Changes to an antibody Fv against a Rha family transcriptional regulator

The site on this Rha family transcriptional regulator, from Betaproteobacteria, posed a mixed chemical problem. Its helices carried both charges and hydrophobic side chains, while a short glycine loop offered only backbone. Burying such a surface costs polar groups their water, so a binder has to supply partners for them while also fitting the nonpolar patches.

Target: MSKQSLLKAVDLAGGQAPLARAIAAIVPGSKVSQPLIWGWINSAKFEVPPPEMVIPIAEVLNYRMTPHELRPDLYPNPTDALPAHVANHRQHEAA

Starting Fv: VH: EVQLVQSGAEVKKPGASVKVSCKASGYDFLDSVMHWVRQAPGQGLEWMGRIDPYDGETNYAQKFQGRVTMTRDTSISTAYMELSRLRSDDTAVYYCARGSLTYWGQGTLVTVSS VL: QSVLTQPPSVSEAPRQRVTISCSGSSSNIGRYSVHWYQQLPGKAPKLLIYYNKRRPAGVSDRFSGSKSGTSASLAISGLQSEDEADYYCAAEDDRDDEYVFGGGTKLTVL

Co-folded model of the target and the binder:
């Protein structure tokens, strides 16, 4: 179980700024404020993403990290919250 | 274990280009961004840019924009940094580093002299 | 001239404690996490501290990091001769999405 999945997501994105910018580009400001996005990503306190950020992070990473890999406590099955075509490919690769 | 193995030292003349390679192993090459950082003799570290090996997208430091090209070959898990129009002050050790600069290659000395 | 400011050198006796400062601005340390690297002579930099205070596996708990405002600090307790190295701080910066480094601090154990 990854207890550092937010840090791995930052590592995949190449930094805190590129991850924050990518998330900000797809999450409307009316849902989550931009200062709050930066605060979550830049905080040393968070080892896993908050619940509302899990899907946006998976999307901006093109599912190189899945919702299951980011928060297995919230998405207990490996294909939870994946688009169908991603779920099919992931199951074939795991086999 | 993660390893980043870089190509050997190079000697170049001013005006030439150099292409340094960085072969990754011990992790999925597509799962982490690759950075390039250089260090002139007796000097500090200088970030040059990064490439996302998944799609080939790059971001270059402003100082090197127009002179640096970062590429990769996913079939051999290898990243490349090419620096053109070399000057003597480009003499440095060039490092590749993965992710948030977490693992570093051994460095490649590039000497630019006439 | 590095974007982040570090003292050029520090020294302290064996078994003592030393701190290395790193001063930045609101565009870098004020907004982004600080990482620290140890560079032994002739070697590549090695990650020592990341995200302000986290230690990677294999790094002694004699090394600790902290951040306040636009400044950060690396502390090394129980100094050993093997700690003689150059130490660099790094952070991201808003201006170019680039990593910026401190100028480095040479630690001498006397």
């Amino acid at each position: 179980m990854s207890k550092q999945s937010l840090l791995k997501a930052v590592d995949l994105a190449g930094g805190q700024a590129p991850l924050a910018r990518a998330i900000a580009a797809i999450v409307p400001g009316s849902k989550v404020s931009q200062p709050l996005i930066w605060g979550w990503i830049n905080s040393a306190k968070f080892e896993v993403p908050p619940p509302e950020m899990v899907i946006p992070i998976a999307e901006v990473l093109n599912y190189r990290m899945t919702p299951h890999e980011l928060r297995p406590d919230l998405y207990p099955n490996p294909t939870d919250a994946l688009p169908a075509h991603v779920a099919n490919h992931r199951q074939h690769e795991a086999a | 274990e993660v390893q980043l193995v870089q190509s050997g030292a190079e000697v170049k003349k001013p005006g030439a280009s150099v292409k340094v390679s960085c072969k990754a192993s011990g992790y999925d090459f597509l799962d982490s961004v690759m950075h390039w950082v250089r260090q002139a003799p007796g000097q500090g570290l200088e970030w040059m840019g990064r490439i996302d090996p998944y799609d080939g997208e790059t971001n270059y430091a402003q100082k090197f924009q127009g002179r640096v090209t970062m590429t990769r070959d996913t079939s051999i898990s290898t990243a490349y940094m090419e620096l053109s129009r070399l000057r003597s002050d480009d003499t440095a050790v060039y490092y590749c580093a993965r992710g948030s600069l977490t693992y570093w290659g051994q460095g490649t000395l590039v000497t630019v002299s006439s | 001239q590095s974007v982040l400011t570090q003292p050029p050198s520090v020294s302290e006796a064996p078994r003592q404690r030393v701190t290395i400062s790193c001063s930045g601005s609101s565009s870098n340390i004020g907004r982004y996490s600080v990482h620290w690297y140890q560079q032994l002579p002739g070697k590549a930099p090695k990650l020592l501290i990341y995200y302000n205070k986290r230690r990677p596996a294999g790094v002694s708990d004699r090394f600790s990091g902290s951040k306040s405002g636009t400044s950060a600090s690396l502390a090394i307790s129980g100094l050993q001769s093997e700690d003689e190295a150059d130490y660099y701080c790094a952070a991201e910066d808003d201006r170019d999405d680039e990593y910026v480094f401190g100028g480095g601090t040479k630690l001498t154990v006397l």

Every structure and binding effect described here was computed, and none was measured. Numbering is sequential along each chain. Binder residues carry VH or VL, and the parent sequence is the best design at the time.

1. VL Y32I, S33H, Y50E and Y51F together ranked far lower than the starting Fv. VL Y32 had rested against target Q16, A17, W38 and N42, while VL S33 hydrogen-bonded to Q16. VL Y51 had covered target L7, V10 and Q16, and framework VL Y50 grazed Q4. The variant had no reliable pose. Disrupting the surroundings of target Q16 was a plausible cause, but no single change could be blamed.

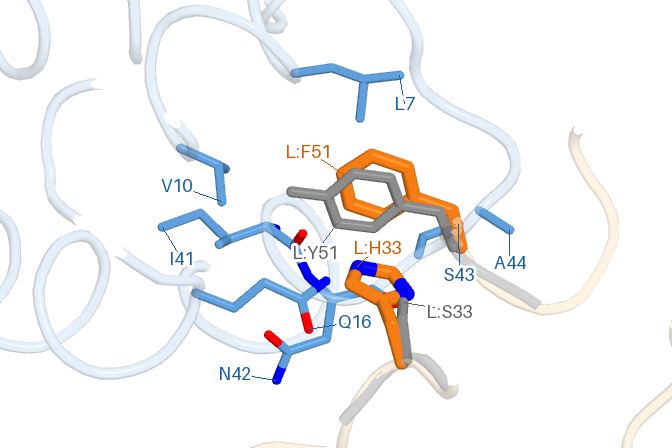
VL Y51F and S33H overlaid on the parent pose near target L7, V10 and Q16, with old side chains gray, new ones orange and target residues blue. Each close-up shows one of several predicted models, with close polar atoms joined by dashes; the description keeps to bonds found in a majority of the models.

2. VL E92Y greatly underperformed the parent sequence in silico. The CDR-L3 glutamate had lain against target G15 and Q16 and hydrogen-bonded to the backbone of Q16 and A17. A carboxylate suits the exposed NH groups at the start of a helix. Tyrosine, bulky and uncharged, probably could not take over that role, and no dependable complex emerged.

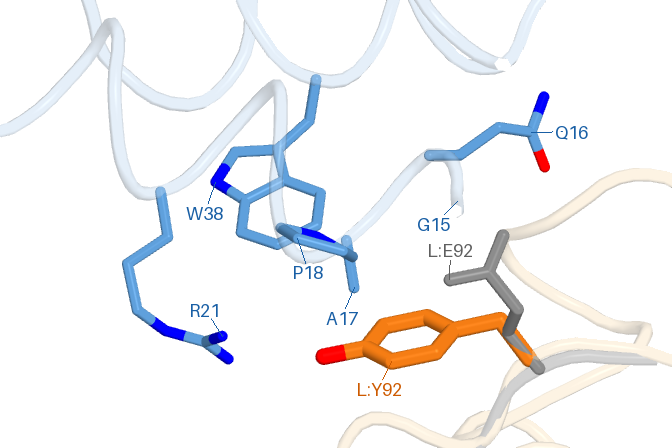
VL E92Y overlaid on the parent pose beside target G15, Q16 and A17.

3. VH R98L was predicted to be strongly deleterious. The CDR-H3 arginine had formed a salt bridge with target D11, and with leucine the Fv could not be placed with confidence. Removing the countercharge from an interface aspartate was the likely cost.

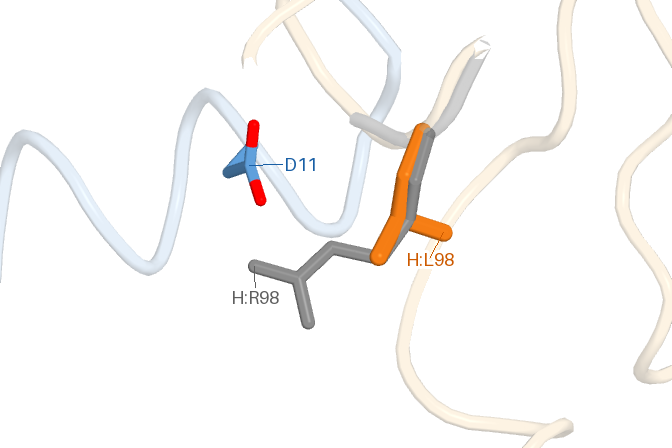
VH R98L overlaid on the parent pose beside target D11.

4. VL R31K with D96L scored above the parent sequence, and both changes were carried forward. The CDR-L1 arginine had leaned on target W38, whereas lysine only brushed W38 and N42. VL position 96, in CDR-L3, made no lasting contact before or after. The contacts did not explain the gain.

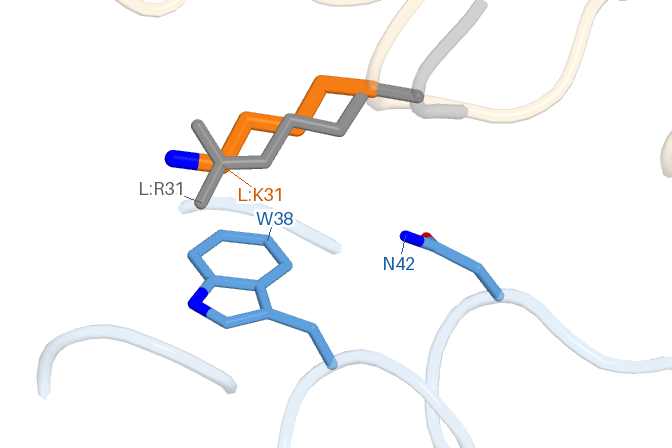
VL R31K beside target W38 and N42.

5. Pairing VL S33N with Y99R gave a variant that ranked far lower. The small CDR-L1 serine had hydrogen-bonded to target Q16, and VL Y99 had lightly touched target G14 and G15. No trustworthy pose remained. Asparagine may have spoiled the bonding geometry, or arginine may have put a charge where it had no partner.

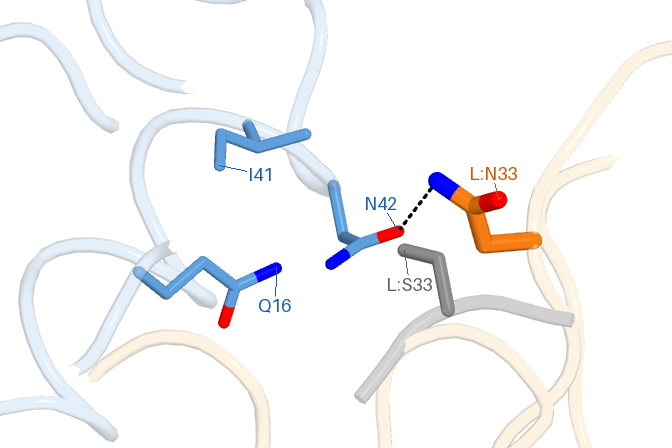
VL S33N near target Q16, I41 and N42.

6. VL D94Y scored below the parent sequence. This CDR-L3 position gave up a salt bridge with target R21 and settled against target W38 instead. The aromatic contact apparently did not repay the lost charge pair, even with VL D97 available as another partner for R21.

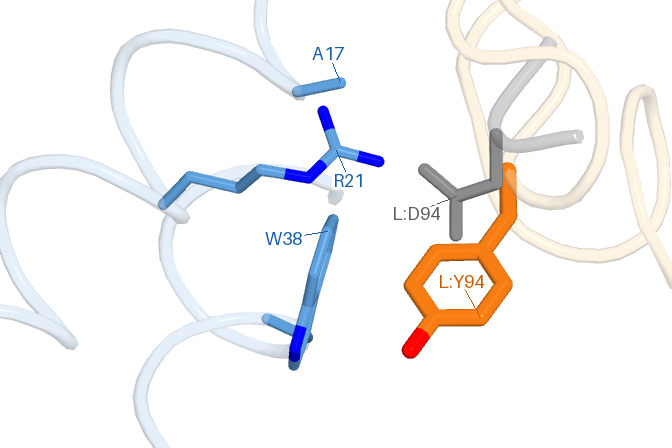
VL D94Y among target A17, R21 and W38.

7. VL Y99W outperformed the parent sequence in silico and was kept. Where tyrosine had only skimmed target G14 and G15, tryptophan hydrogen-bonded to the backbone of G14. Its indole NH can donate to a carbonyl, a useful way to grip a residue without a side chain. VH V33 also gained a backbone-to-backbone hydrogen bond with target L12, suggesting a better seating of the neighboring loop.

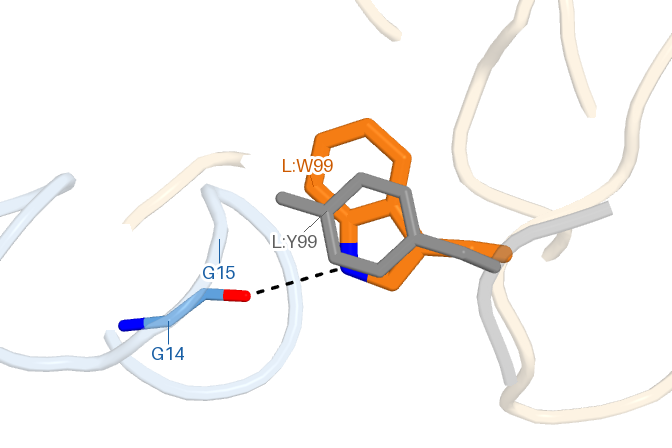
VL Y99W beside target G14 and G15.

8. The combination of VH D52E and VL Y51V was predicted to be strongly deleterious. VH D52, in CDR-H2, had formed a salt bridge with target R64, and VL Y51, in CDR-L2, had covered target L7, V10 and Q16. Glutamate kept the charge but lengthened its reach, while valine removed the ring. Either could have been why no convincing pose was found.

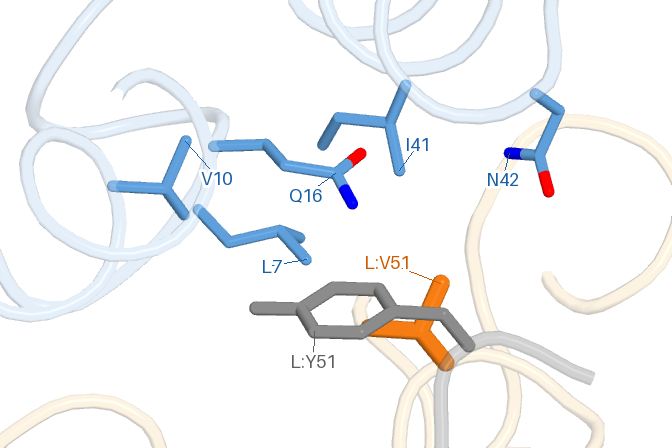
VL Y51V near target L7, V10 and Q16.

9. VH L30I, S32A, V33A and S100T together ranked higher and became part of the parent sequence. In CDR-H1, VH I30 retained a backbone hydrogen bond to target R64 and added packing against it, while VH A32 stayed as marginal as the serine. VH A33 gave up valine's packing on target A13 and G14, and its backbone bond moved from L12 to D11. In CDR-H3, VH T100 kept a backbone hydrogen bond to D11 and added another through its side chain. Closer engagement of D11 may have outweighed the loss of the VL Y51 contact with target V10 and the VL R54 contact with L7, though the credit belonged to the set.

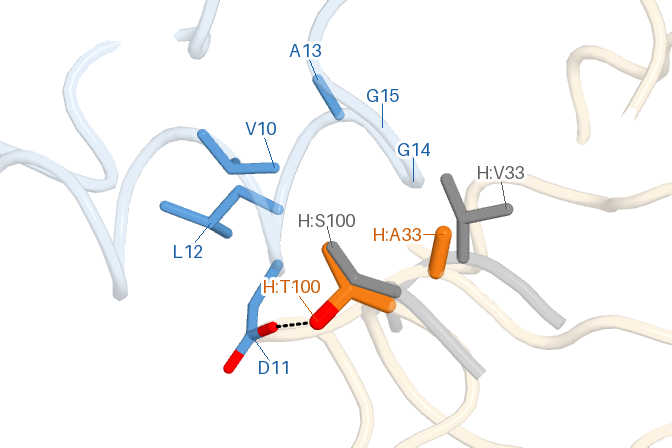
VH V33A and S100T along target D11, L12, A13 and G14.

10. VH D31I underperformed in silico. The CDR-H1 aspartate had been in glancing contact with target L12 and R64, and isoleucine was just as peripheral, near D11 and L12. These contacts offered little explanation, although a hydrophobic side chain with nothing to bury against may have been a poor trade for a negative charge near R64.

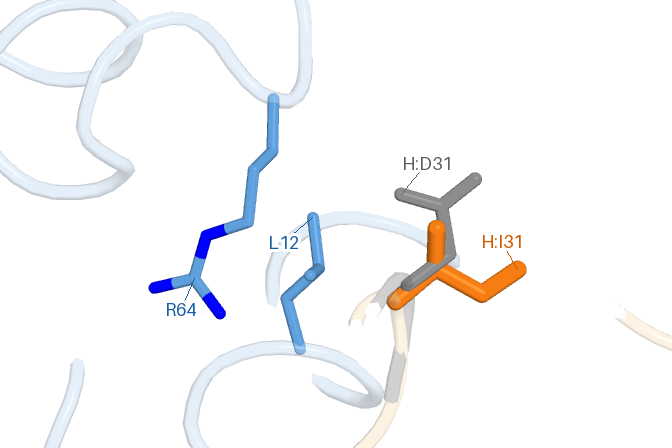
VH D31I near target L12 and R64.

11. With VH G99L, the variant scored far below the parent sequence. The CDR-H3 glycine had just reached target D11 and G14, but leucine made no persistent contact. Elsewhere, VH R50 met target G14, and VL R54 touched L7 and hydrogen-bonded to the backbone of A44. This rearrangement suggested that the loop lacked room for a side chain or needed glycine's backbone freedom.

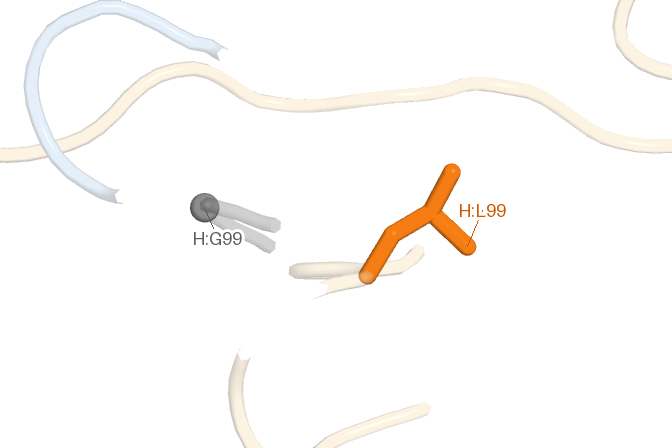
VH G99L, with the parent binder overlaid on the new pose and no target residue close enough to draw.

12. VL S33G, Y51P, E92K and D97N, made together, ranked far lower. Gone were the VL S33 hydroxyl beside target Q16 and the VL Y51 ring against target L7, Q16 and F46. The charge facing the target Q16 and A17 backbone was reversed, and an acidic partner of target R21 was neutralized. The pose became unreliable, and the losses could not be separated.

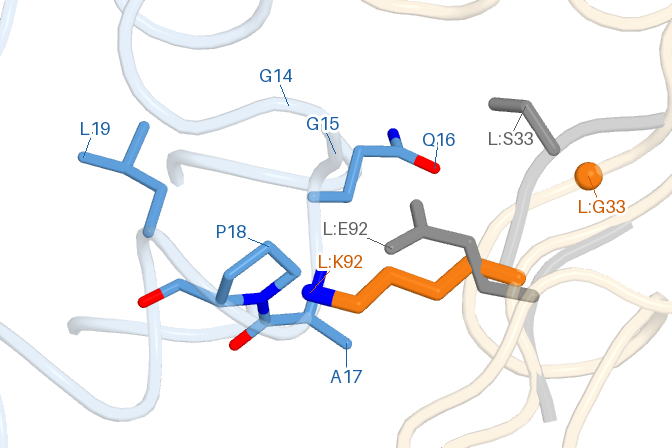
VL E92K and S33G overlaid on the parent pose near target G15, Q16 and A17.

13. VH G99D and T102Y, combined with VL Y32W and Y50L, were predicted to be highly deleterious. Both VH positions had bordered target D11, VL Y32 had fitted against target Q16, A17 and W38, and VL Y50 had grazed L7. There was no credible pose to inspect. An acid beside D11, any side chain at VH 99, or crowding by the larger rings could each have contributed.

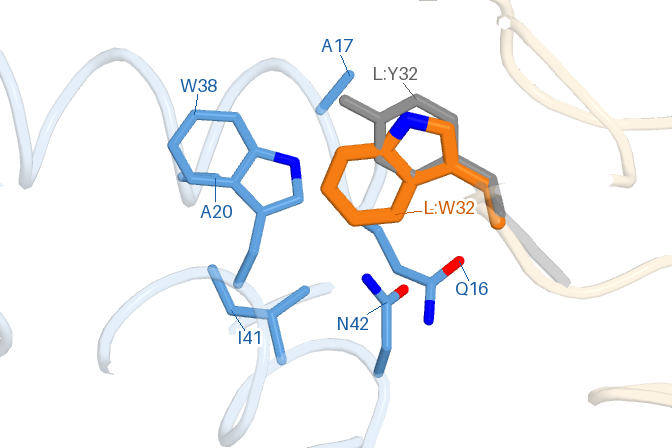
VL Y32W overlaid on the parent pose near target Q16, A17 and W38.

14. VH Y54D with VL E92D scored below the parent sequence. The CDR-H2 tyrosine had lain across target N62 and R64, whereas aspartate lost N62 and formed a salt bridge with R64. VL D92 preserved the hydrogen bonds to the target Q16 and A17 backbone, with its packing shifted from G15 and Q16 to G15 and A17. The added charge pair was not enough to lift the variant.

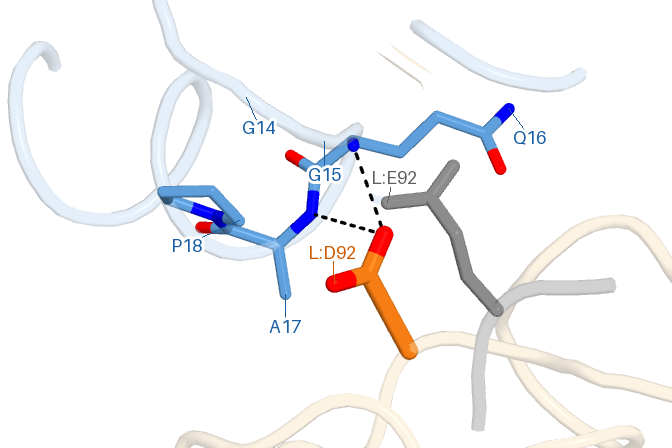
VL E92D beside target G15, Q16 and A17.

15. VL E92D alone was predicted to be neutral, and the parent sequence kept glutamate. The shorter acid again reached the target Q16 and A17 backbone, so the carboxylate seemed to matter more than its length. This also pointed to VH Y54D as the liability in the previous variant. With VH D52 already pairing with target R64, a ring there was probably worth more than another acid.

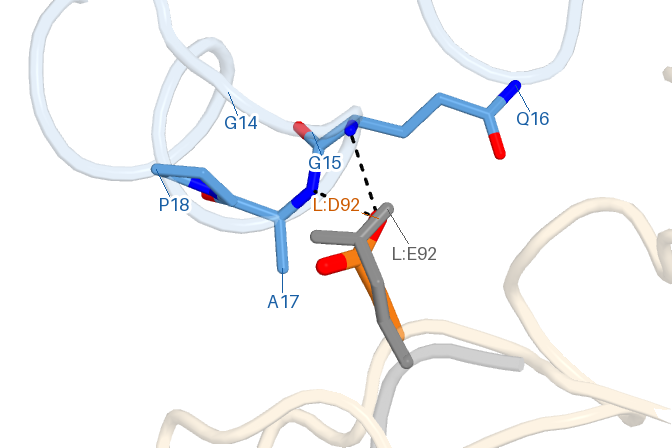
VL E92D on its own, near target G14 through P18.

16. The reversion VH A33V ranked lower. Valine regained packing on target A13 and G14, and VL Y32 picked up target N42, but the backbone-to-backbone hydrogen bond with target D11 disappeared. Alanine was thus preferred in this background, perhaps because it let the two backbones approach in that arrangement.

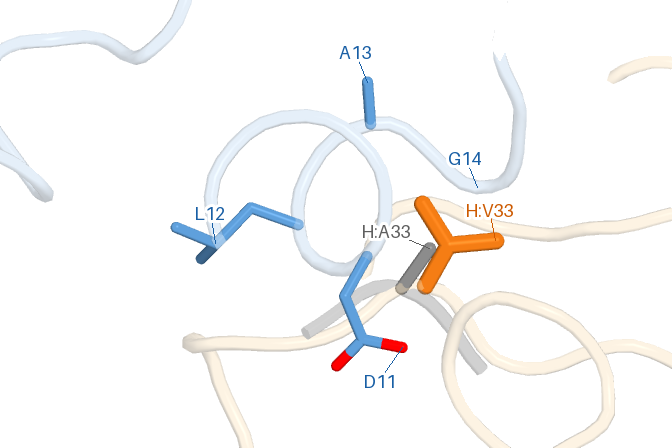
VH A33V along target D11, L12, A13 and G14.

The best design overall was variant 9, carrying VH L30I, S32A, V33A and S100T with VL R31K, D96L and Y99W. It ranked far higher than the starting Fv, and its predicted interface was moderately confident.

Final Fv: VH: EVQLVQSGAEVKKPGASVKVSCKASGYDFIDAAMHWVRQAPGQGLEWMGRIDPYDGETNYAQKFQGRVTMTRDTSISTAYMELSRLRSDDTAVYYCARGTLTYWGQGTLVTVSS VL: QSVLTQPPSVSEAPRQRVTISCSGSSSNIGKYSVHWYQQLPGKAPKLLIYYNKRRPAGVSDRFSGSKSGTSASLAISGLQSEDEADYYCAAEDDRLDEWVFGGGTKLTVL

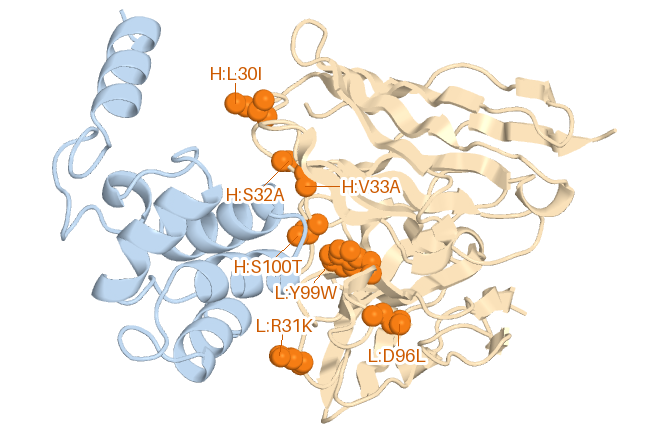
The final complex, with the target pale blue, the binder pale orange and side chains that differ from the start as orange spheres.

The predictions favored a binder that satisfied this target's charges and exposed backbone. Around target D11, that meant arginine at VH 98, alanine at VH 33 and glycine at VH 99, with a hydroxyl supplied by VH T100. The backbone from target G14 to A17 favored tryptophan at VL 99 and either acid at VL 92. Target R21 was met by aspartates at VL 94 and 97, and target R64 by VH D52 with the ring of VH Y54 alongside. VL Y32, S33 and Y51 enclosed target Q16 and looked worth preserving, though they were only changed in combinations. The predictions argued against trading salt bridges for hydrophobic bulk, removing the acid at VL 92, adding a side chain at VH 99, or placing a hydrophobic residue at the peripheral VH 31.